# Antibody variants against a Flavobacteriaceae BLUF domain-containing protein

Target sequence: MYYSVIYQSKSQSHFAPMDIELMLMKAKRKNKRLKITGCIVYADNKFIQLIQGPKDAIIDLYKEIKADKRHFKVTTLLEQSTEQKIWSDWSMAMLDFSGNVKQVMNSRILLESYLENVTPKEKESDSYKVFRASVNDLLNASEQHV

Starting antibody Fv: VH: QVQLLESGAELARPGASVKLSCKASGYTSTDYTTQWVRQRPGQGLEWIGAIFTDFGYTRYSQKFKGKATLTADTSSSTASMQLSSLASEDSAVYYCARIFQNTDYWGQGTSVTVSS VL: DIQMTQSPSSLSASLGGKVTITCKANQDVNKYVAWYQHKPGKGPRLLIYYGSKLNSGISSRFSGSGSGRDYSFSISNLEPEDAATYYCLQSGNTVPTFGGGTKLEIK

Backbone model:
Amino acid sequence: MYYSVIYQSKSQSHFAPMDIELMLMKAKRKNKRLKITGCIVYADNKFIQLIQGPKDAIIDLYKEIKADKRHFKVTTLLEQSTEQKIWSDWSMAMLDFSGNVKQVMNSRILLESYLENVTPKEKESDSYKVFRASVNDLLNASEQHV
Amino acid sequence: QVQLLESGAELARPGASVKLSCKASGYTSTDYTTQWVRQRPGQGLEWIGAIFTDFGYTRYSQKFKGKATLTADTSSSTASMQLSSLASEDSAVYYCARIFQNTDYWGQGTSVTVSS
Amino acid sequence: DIQMTQSPSSLSASLGGKVTITCKANQDVNKYVAWYQHKPGKGPRLLIYYGSKLNSGISSRFSGSGSGRDYSFSISNLEPEDAATYYCLQSGNTVPTFGGGTKLEIK
Repeated sequence: MYYSVIYQSKSQSHFAPMDIELMLMKAKRKNKRLKITGCIVYADNKFIQLIQGPKDAIIDLYKEIKADKRHFKVTTLLEQSTEQKIWSDWSMAMLDFSGNVKQVMNSRILLESYLENVTPKEKESDSYKVFRASVNDLLNASEQHV
Repeated sequence: QVQLLESGAELARPGASVKLSCKASGYTSTDYTTQWVRQRPGQGLEWIGAIFTDFGYTRYSQKFKGKATLTADTSSSTASMQLSSLASEDSAVYYCARIFQNTDYWGQGTSVTVSS
Repeated sequence: DIQMTQSPSSLSASLGGKVTITCKANQDVNKYVAWYQHKPGKGPRLLIYYGSKLNSGISSRFSGSGSGRDYSFSISNLEPEDAATYYCLQSGNTVPTFGGGTKLEIK
């Protein structure tokens, strides 16, 4: 029995690539220890994150996330029990769309790979659908073409 | 209150090594990187490298690979930089800093003088 | 490493005037450019971050602009305490790089 949370939030300030690297390393270590998996997307000074794992660990982590002063307007998009995790092996994937053109292209490729590496059954789950739709909306809104 | 306290001035001969320290207080040093910058007399600022203090991972500018070695001791909240094979061009003031988003804290600087 | 070409290397200006300093990167740094003030005997002071954002507690006489590879920094209504060396710093990757600096003298 697992628990899933998807949320969005706004960053207090822009994160530089080195800041993002630090946050990712910390998240991966903690999530591996707590048996939490997930994916976080950063674009246009906003976060969308999916976390899944043991219920008590997810509830405690989400309390910490909501109290974190590095972001605000934390809005729950989905919170529910699930039978399985979408990704069993990843302690946390982070996809940064705030970098230069090459970094954004690499993040797009990784996102596509992560979304494809999901069973057909899990692609029908509310967790997958809400995460995919929310990320697509964020990335479309953040792209400005002139 | 956040403070970065650097070790005292160093005088060294060419070819020697020195180890500079930067003690953090007022914050959890394992939550941040510690970065190092130098300024030679009459020259501009040069970014040397950074250490991810909890993990021991490092990043160096190409110029300082092989010259500088960054370490951290999390139990004492102290980051260190060893400068090896010192030459006269290594005479400078060396700063440690905590730089994260738009919030910077800088040490007072440590003078290193390499005299032949 | 990304090169930052800062100009001019020095300039002199009158009280109440305005100066503009530029930095050009040899690669796109996606607005990850900061501007620092540095005075002898003190640590560098962050003025502008993310190309144009004024840091907390910094006078609005300081401003920044730019995108991609080209960035500008200006000081308006110059005061005597503005005499310092100014640096751009790119952080668009995990190996930040300073520009060469601009020494500002106030007549």

The site on this BLUF domain-containing protein centers on a helix bearing hydrophobic Met18, Leu22 and Met25 among charged Asp19, Glu21, Lys26 and Arg29. Loops at Ser13–Ala16, Arg70 and Ser98–Asn100 complete it.

Antibody residues are labeled heavy-chain or light-chain and numbered sequentially along each chain; unlabeled residues are the target's. All structures and binding outcomes here are computed, not measured. Each variant is compared with the parent sequence, the best design so far.

## 1. Heavy-chain Phe55→Tyr, Arg59→Glu and Ile99→Leu

Heavy-chain Phe55 lies against Met25, Lys26 and Arg29, heavy-chain Arg59 forms a salt bridge with Glu21, and heavy-chain Ile99 grazes Asp19. The variant is predicted to bind much more weakly. The tyrosine loses Lys26, and the other new residues make no stable contact. Placing a negative charge near Glu21 may contribute.

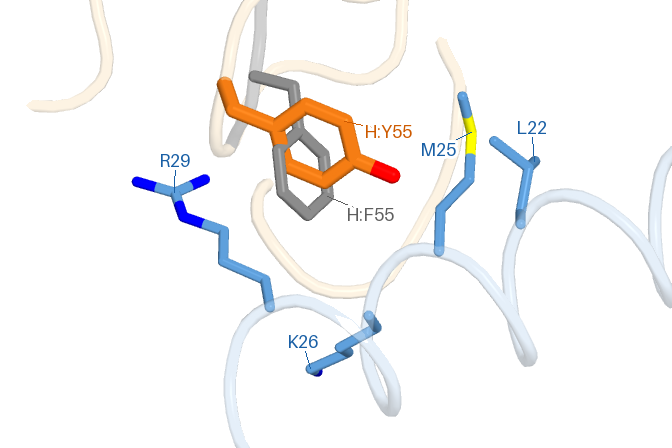
Heavy-chain Phe55→Tyr beside Leu22, Met25, Lys26 and Arg29, with the old side chain gray, the new one orange and target residues blue. Only one of the repeated predictions is pictured each time, with dashes for its possible hydrogen bonds; the description keeps to bonds found in a majority of the models.

## 2. Heavy-chain Phe52→Trp and light-chain Thr94→Ala

Heavy-chain Phe52 covers Met18, Glu21, Leu22 and Met25, while light-chain Thr94 touches Pro17 and Met18. The pair is computed to be unfavorable. Tryptophan loses Glu21 and alanine only brushes the helix, suggesting a poorer fit around Met18.

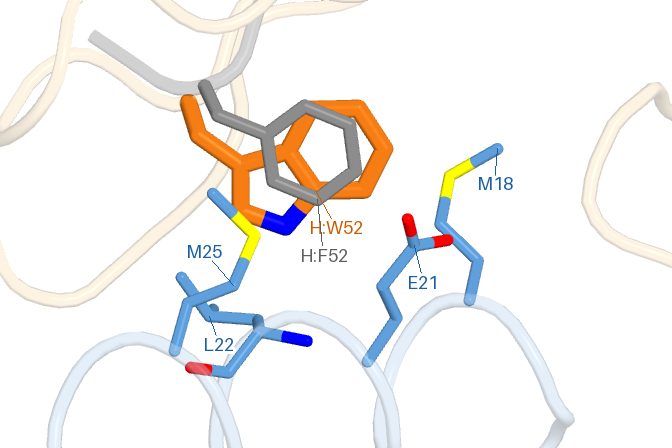
Heavy-chain Phe52→Trp with Met18, Glu21, Leu22 and Met25.

## 3. Heavy-chain Phe52→Val and Phe100→Trp

Heavy-chain Phe52 covers the helix's hydrophobic face, and heavy-chain Phe100 contacts Phe15, Asp19, Leu22 and Arg70. These substitutions are predicted to impair binding. Valine retains only Leu22, while tryptophan loses Leu22 and Arg70. Phenylalanine may be the best-fitting size at both positions.

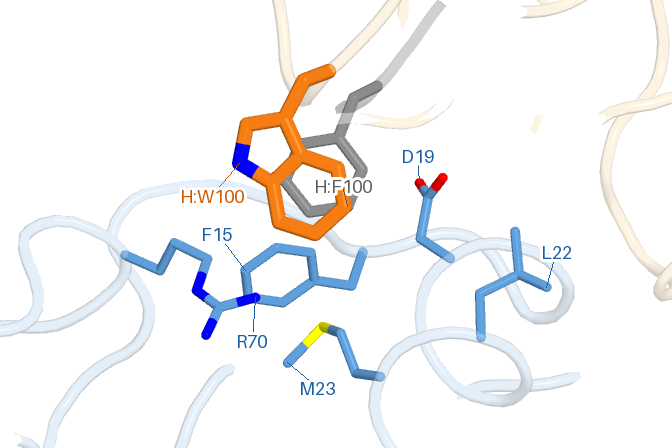
Heavy-chain Phe100→Trp with Phe15, Asp19, Leu22, Met23 and Arg70.

## 4. Heavy-chain Tyr57→Ile and light-chain Asn30→Arg

Heavy-chain Tyr57 rests on Met25, and light-chain Asn30 hydrogen-bonds to the backbone of Ser98 and Gly99. Predicted binding is about the same. Isoleucine still meets Met25 and arginine keeps the Ser98 bond, so both positions seem tolerant.

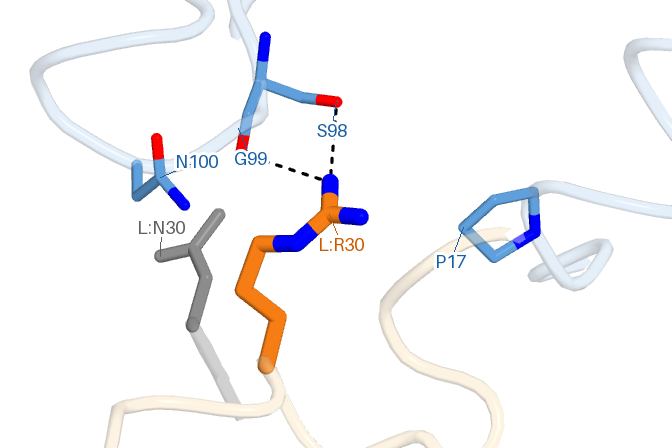
Light-chain Asn30→Arg with Pro17, Ser98, Gly99 and Asn100.

## 5. Heavy-chain Tyr57→His and light-chain Asn30→Ala

The same residues, facing Met25 and the Ser98 loop, change again. This variant is predicted to bind more tightly and becomes the parent sequence. Histidine keeps Met25. Alanine gives up the hydrogen bonds but touches Gly99 and Asn100, while light-chain Asp28 gains a backbone hydrogen bond with Asn100. A smaller side chain may let the loops settle together.

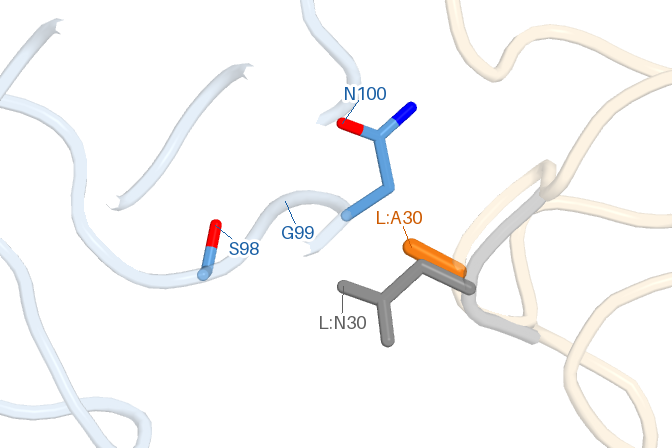
Light-chain Asn30→Ala with Ser98, Gly99 and Asn100.

## 6. Light-chain Tyr32→Asp, Gly92→Trp and Pro96→Asn

Light-chain Tyr32 lies along Phe15–Pro17, hydrogen-bonding to Ser98 and the Phe15 backbone. Light-chain Gly92 skims Pro17, and light-chain Pro96 touches Met18. The variant is less likely to bind, by the model. Aspartate makes only a hydrogen bond to His14, and asparagine hardly meets Met18. Tryptophan reaches Gly99, Asn100 and Gln103, apparently without offsetting the lost packing.

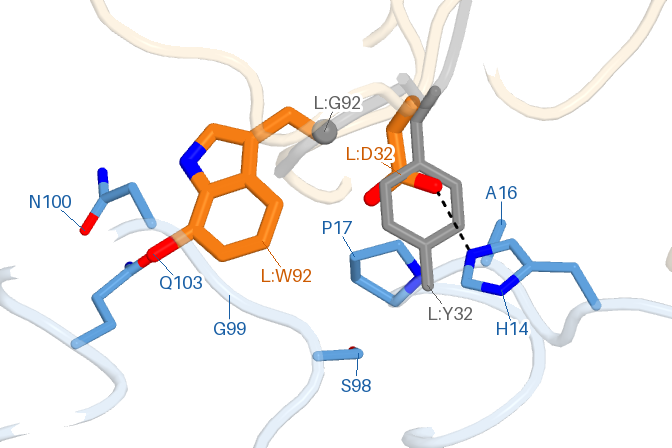
Light-chain Tyr32→Asp and Gly92→Trp with His14, Ala16, Pro17, Ser98–Asn100 and Gln103.

## 7. Heavy-chain Gln101→Gly and light-chain Pro96→Phe

Heavy-chain Gln101 touches Phe15 and bonds to Asp19 through its backbone; light-chain Pro96 meets Met18. The pair is predicted to improve binding and is carried forward. Glycine preserves the backbone bond, and phenylalanine offers Met18 a broader nonpolar surface. Heavy-chain Thr30 and Asp54 now engage Lys26, and heavy-chain Phe100 reaches Met23, suggesting the helix seats better.

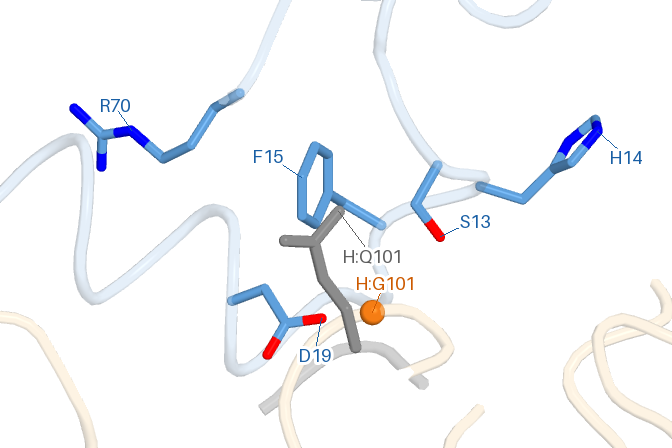
Heavy-chain Gln101→Gly with Ser13, His14, Phe15, Asp19 and Arg70.

## 8. Heavy-chain Asn102→Gly and light-chain Tyr49→Phe

Heavy-chain Asn102 hydrogen-bonds to Ser13 through backbone and side chain, while light-chain Tyr49 grazes Ser13 and His14. Predicted binding is weaker. Glycine scarcely reaches Ser13 and phenylalanine makes no lasting contact, so this polar edge probably needs a hydrogen-bonding partner.

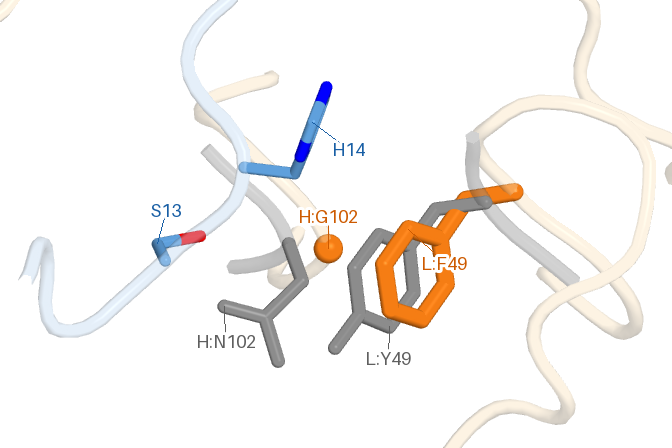
Heavy-chain Asn102→Gly and light-chain Tyr49→Phe with Ser13 and His14.

## 9. Light-chain Asp28→Arg and Ser91→Thr

Light-chain Asp28 holds Asn100 by packing and a backbone bond; light-chain Ser91 brushes Ala16 and Pro17. The change is computed to be unfavorable. Threonine adds no contact, while arginine only skims Asn100 and Val101. Losing the hold on Asn100 is a plausible cause.

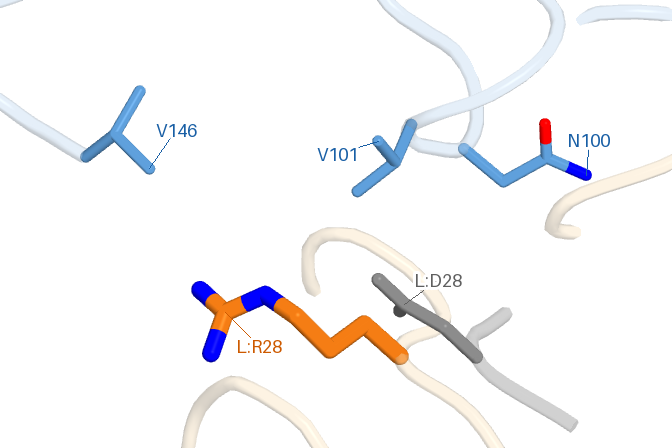
Light-chain Asp28→Arg with Asn100, Val101 and Val146.

## 10. Light-chain Tyr32→Glu and Asn93→Asp

Light-chain Tyr32 links Phe15–Pro17 with Ser98, and light-chain Asn93 grazes Pro17. The variant is predicted to bind more weakly. Aspartate remains peripheral. Glutamate bonds to His14 and keeps Ala16 and Pro17, but loses Phe15 and Ser98, suggesting that an acid cannot replace the ring and hydroxyl.

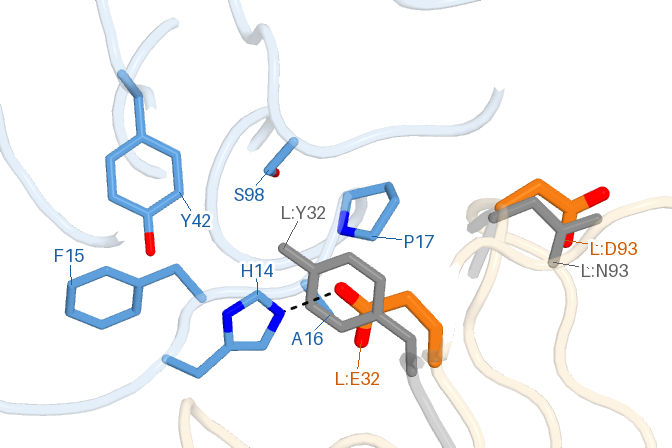
Light-chain Tyr32→Glu and Asn93→Asp with His14–Pro17, Tyr42 and Ser98.

## 11. Heavy-chain Asp54→Gln and Gly101→Ser, light-chain Tyr50→Thr

Heavy-chain Asp54 forms salt bridges with Lys26 and Arg29, heavy-chain Gly101 bonds to Asp19, and light-chain Tyr50 rests on His14. Together the substitutions are predicted to impair binding severely. Neutral glutamine merely touches Arg29, serine trades Asp19 for the His14 backbone, and threonine still meets His14. Heavy-chain Phe100 also loses Met23 and Arg70, so several losses probably add up.

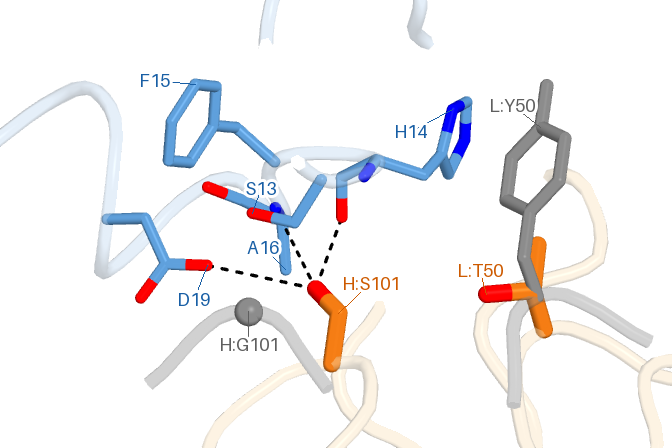
Heavy-chain Gly101→Ser and light-chain Tyr50→Thr with Ser13–Ala16 and Asp19.

## 12. Heavy-chain Asp54→Phe and light-chain Thr94→Ser

Heavy-chain Asp54 pairs with Lys26 and Arg29, and light-chain Thr94 touches Met18. By the model, this variant is less likely to bind. Phenylalanine lies against Arg29 but cannot balance its charge, and serine leaves Met18 to bond with Glu21. Either loss could be responsible.

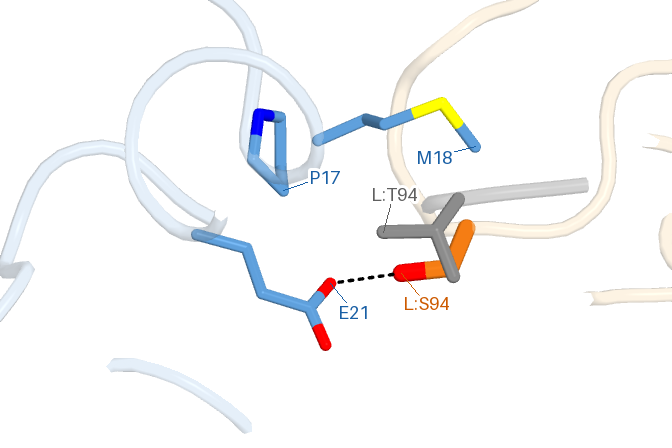
Light-chain Thr94→Ser with Pro17, Met18 and Glu21.

## 13. Heavy-chain Thr33→Ser, light-chain Ala30→Ser and Tyr50→Asn

Heavy-chain Thr33 contacts Met18, light-chain Ala30 meets Gly99 and Asn100, and light-chain Tyr50 rests on His14. Predicted binding is far weaker. The new light-chain residues hydrogen-bond to Asn100 and His14, but heavy-chain Ser33 barely reaches Met18, and light-chain Asp28 loses its Asn100 bond. New polar contacts seem a poor exchange for nonpolar surface here.

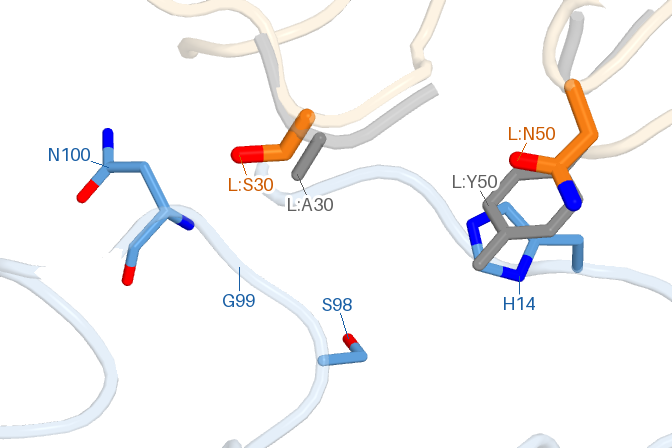
Light-chain Ala30→Ser and Tyr50→Asn with His14 and Ser98–Asn100.

## 14. Heavy-chain Asp54→Glu and light-chain Asn93→Ser

Heavy-chain Asp54 bridges Lys26 and Arg29, while light-chain Asn93 skims Pro17. The pair is computed to be roughly neutral, and the parent sequence stays. Glutamate keeps the salt bridges and serine remains peripheral, suggesting that charge matters more than length at heavy-chain position 54.

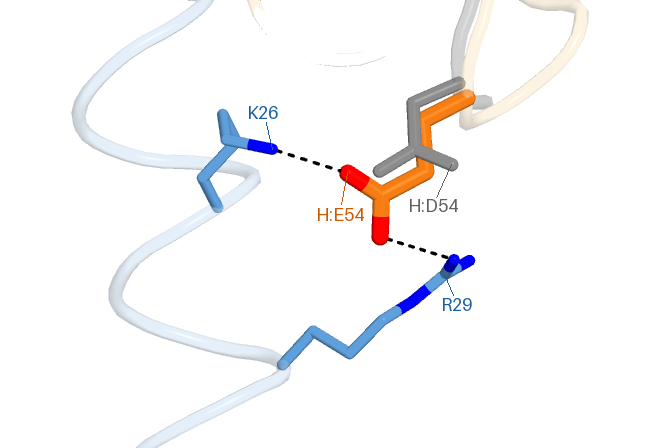
Heavy-chain Asp54→Glu with Lys26 and Arg29.

## 15. Heavy-chain Ile99→Val and light-chain Tyr50→Met

Heavy-chain Ile99 grazes Asp19, and light-chain Tyr50 lies on His14. These substitutions are predicted to impair binding. Both new residues keep their partners, so local contacts explain little, although heavy-chain bonds to Lys26 and Ser13 are lost elsewhere.

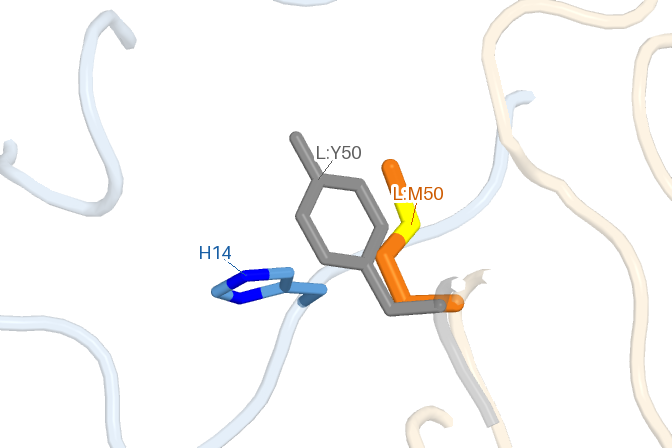
Light-chain Tyr50→Met with His14.

## 16. Heavy-chain Thr34→Met and Asn102→His, light-chain Thr94→Phe

Heavy-chain Thr34 makes no stable contact, heavy-chain Asn102 bonds to Ser13, and light-chain Thr94 touches Met18. Predicted binding is essentially unchanged, so none is retained. Methionine stays clear of the target, histidine preserves the Ser13 bonds, and phenylalanine covers Pro17, Met18 and Glu21. Heavy-chain Arg59 loses its salt bridge to Glu21, perhaps canceling the added packing.

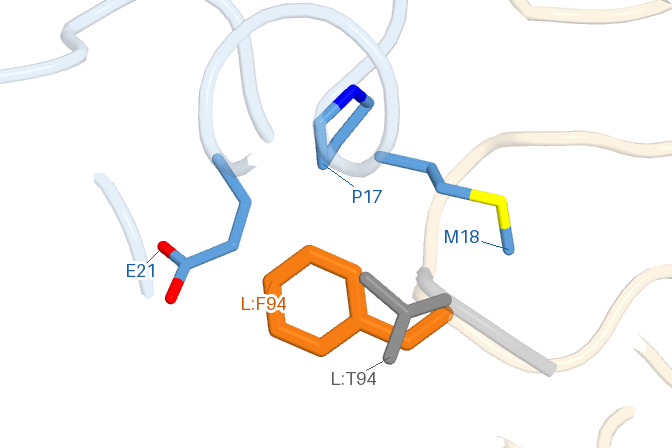
Light-chain Thr94→Phe with Pro17, Met18 and Glu21.

## 17. Heavy-chain Asp54→Glu, Ile99→Arg and Asn102→His

Heavy-chain Asp54 pairs with Lys26 and Arg29, heavy-chain Ile99 brushes Asp19, and heavy-chain Asn102 bonds to Ser13. The variant is predicted to bind more tightly and is kept. Glutamate and histidine preserve their predecessors' bonds, arginine forms a salt bridge with Asp19, and heavy-chain Asp31 gains one with Arg70. Since the glutamate and histidine each appeared in neutral variants, arginine is the likeliest contributor, though it is never tested alone.

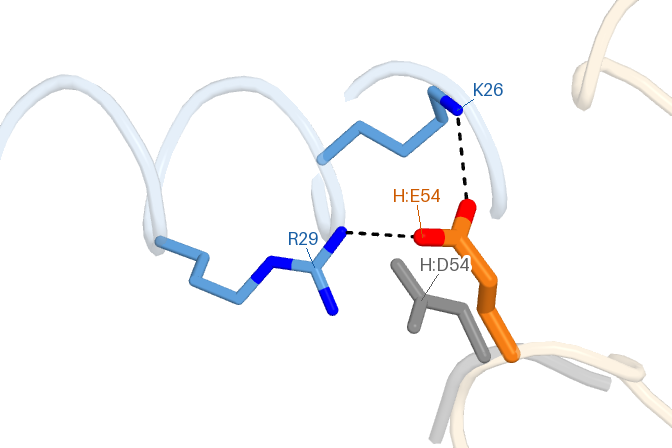
Heavy-chain Asp54→Glu with Lys26 and Arg29.

## The resulting design

Variant 17 is the best overall, with a confidently modeled interface and much tighter predicted binding than the start. It carries heavy-chain Asp54→Glu, Tyr57→His, Ile99→Arg, Gln101→Gly and Asn102→His, plus light-chain Asn30→Ala and Pro96→Phe.

Final sequence: VH: QVQLLESGAELARPGASVKLSCKASGYTSTDYTTQWVRQRPGQGLEWIGAIFTEFGHTRYSQKFKGKATLTADTSSSTASMQLSSLASEDSAVYYCARRFGHTDYWGQGTSVTVSS VL: DIQMTQSPSSLSASLGGKVTITCKANQDVAKYVAWYQHKPGKGPRLLIYYGSKLNSGISSRFSGSGSGRDYSFSISNLEPEDAATYYCLQSGNTVFTFGGGTKLEIK

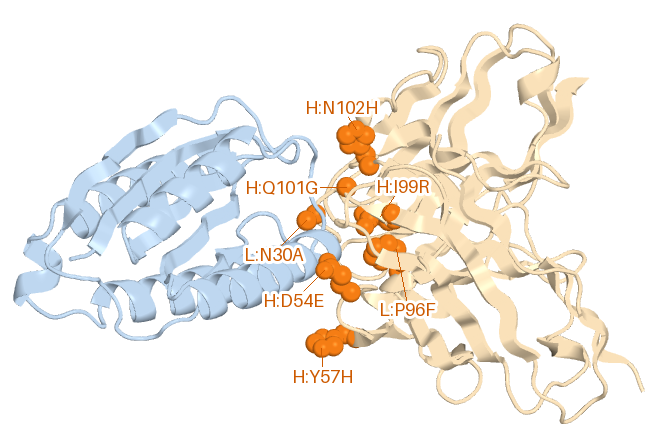
The final complex, with the target pale blue, the antibody pale orange and side chains that differ from the start as orange spheres.

## What the target wants

Because substitutions came in groups, individual preferences are inferences. The predictions favor nonpolar cover for Met18, Leu22 and Met25, provided by heavy-chain Thr33, Phe52, Phe55 and Phe100 and light-chain Phe96, with threonine or phenylalanine at light-chain 94. Around that patch they favor matched charges: heavy-chain acids at 31 and 54 for Lys26, Arg29 and Arg70, and arginines at 59 and 99 for Glu21 and Asp19.

At the target's loops, they favor light-chain Tyr32 against Phe15–Pro17 and Ser98, light-chain Tyr50 on His14, and light-chain Asp28 and small Ala30 near Asn100. Glycine suits heavy-chain 101, and asparagine or histidine at heavy-chain 102 supplies hydrogen bonds to Ser13.

The predictions argue against resizing heavy-chain Phe52 or Phe100, removing the charge at heavy-chain 54, placing an acid at heavy-chain 59, replacing light-chain Tyr32 or Tyr50, and shrinking the side chains that cover Met18.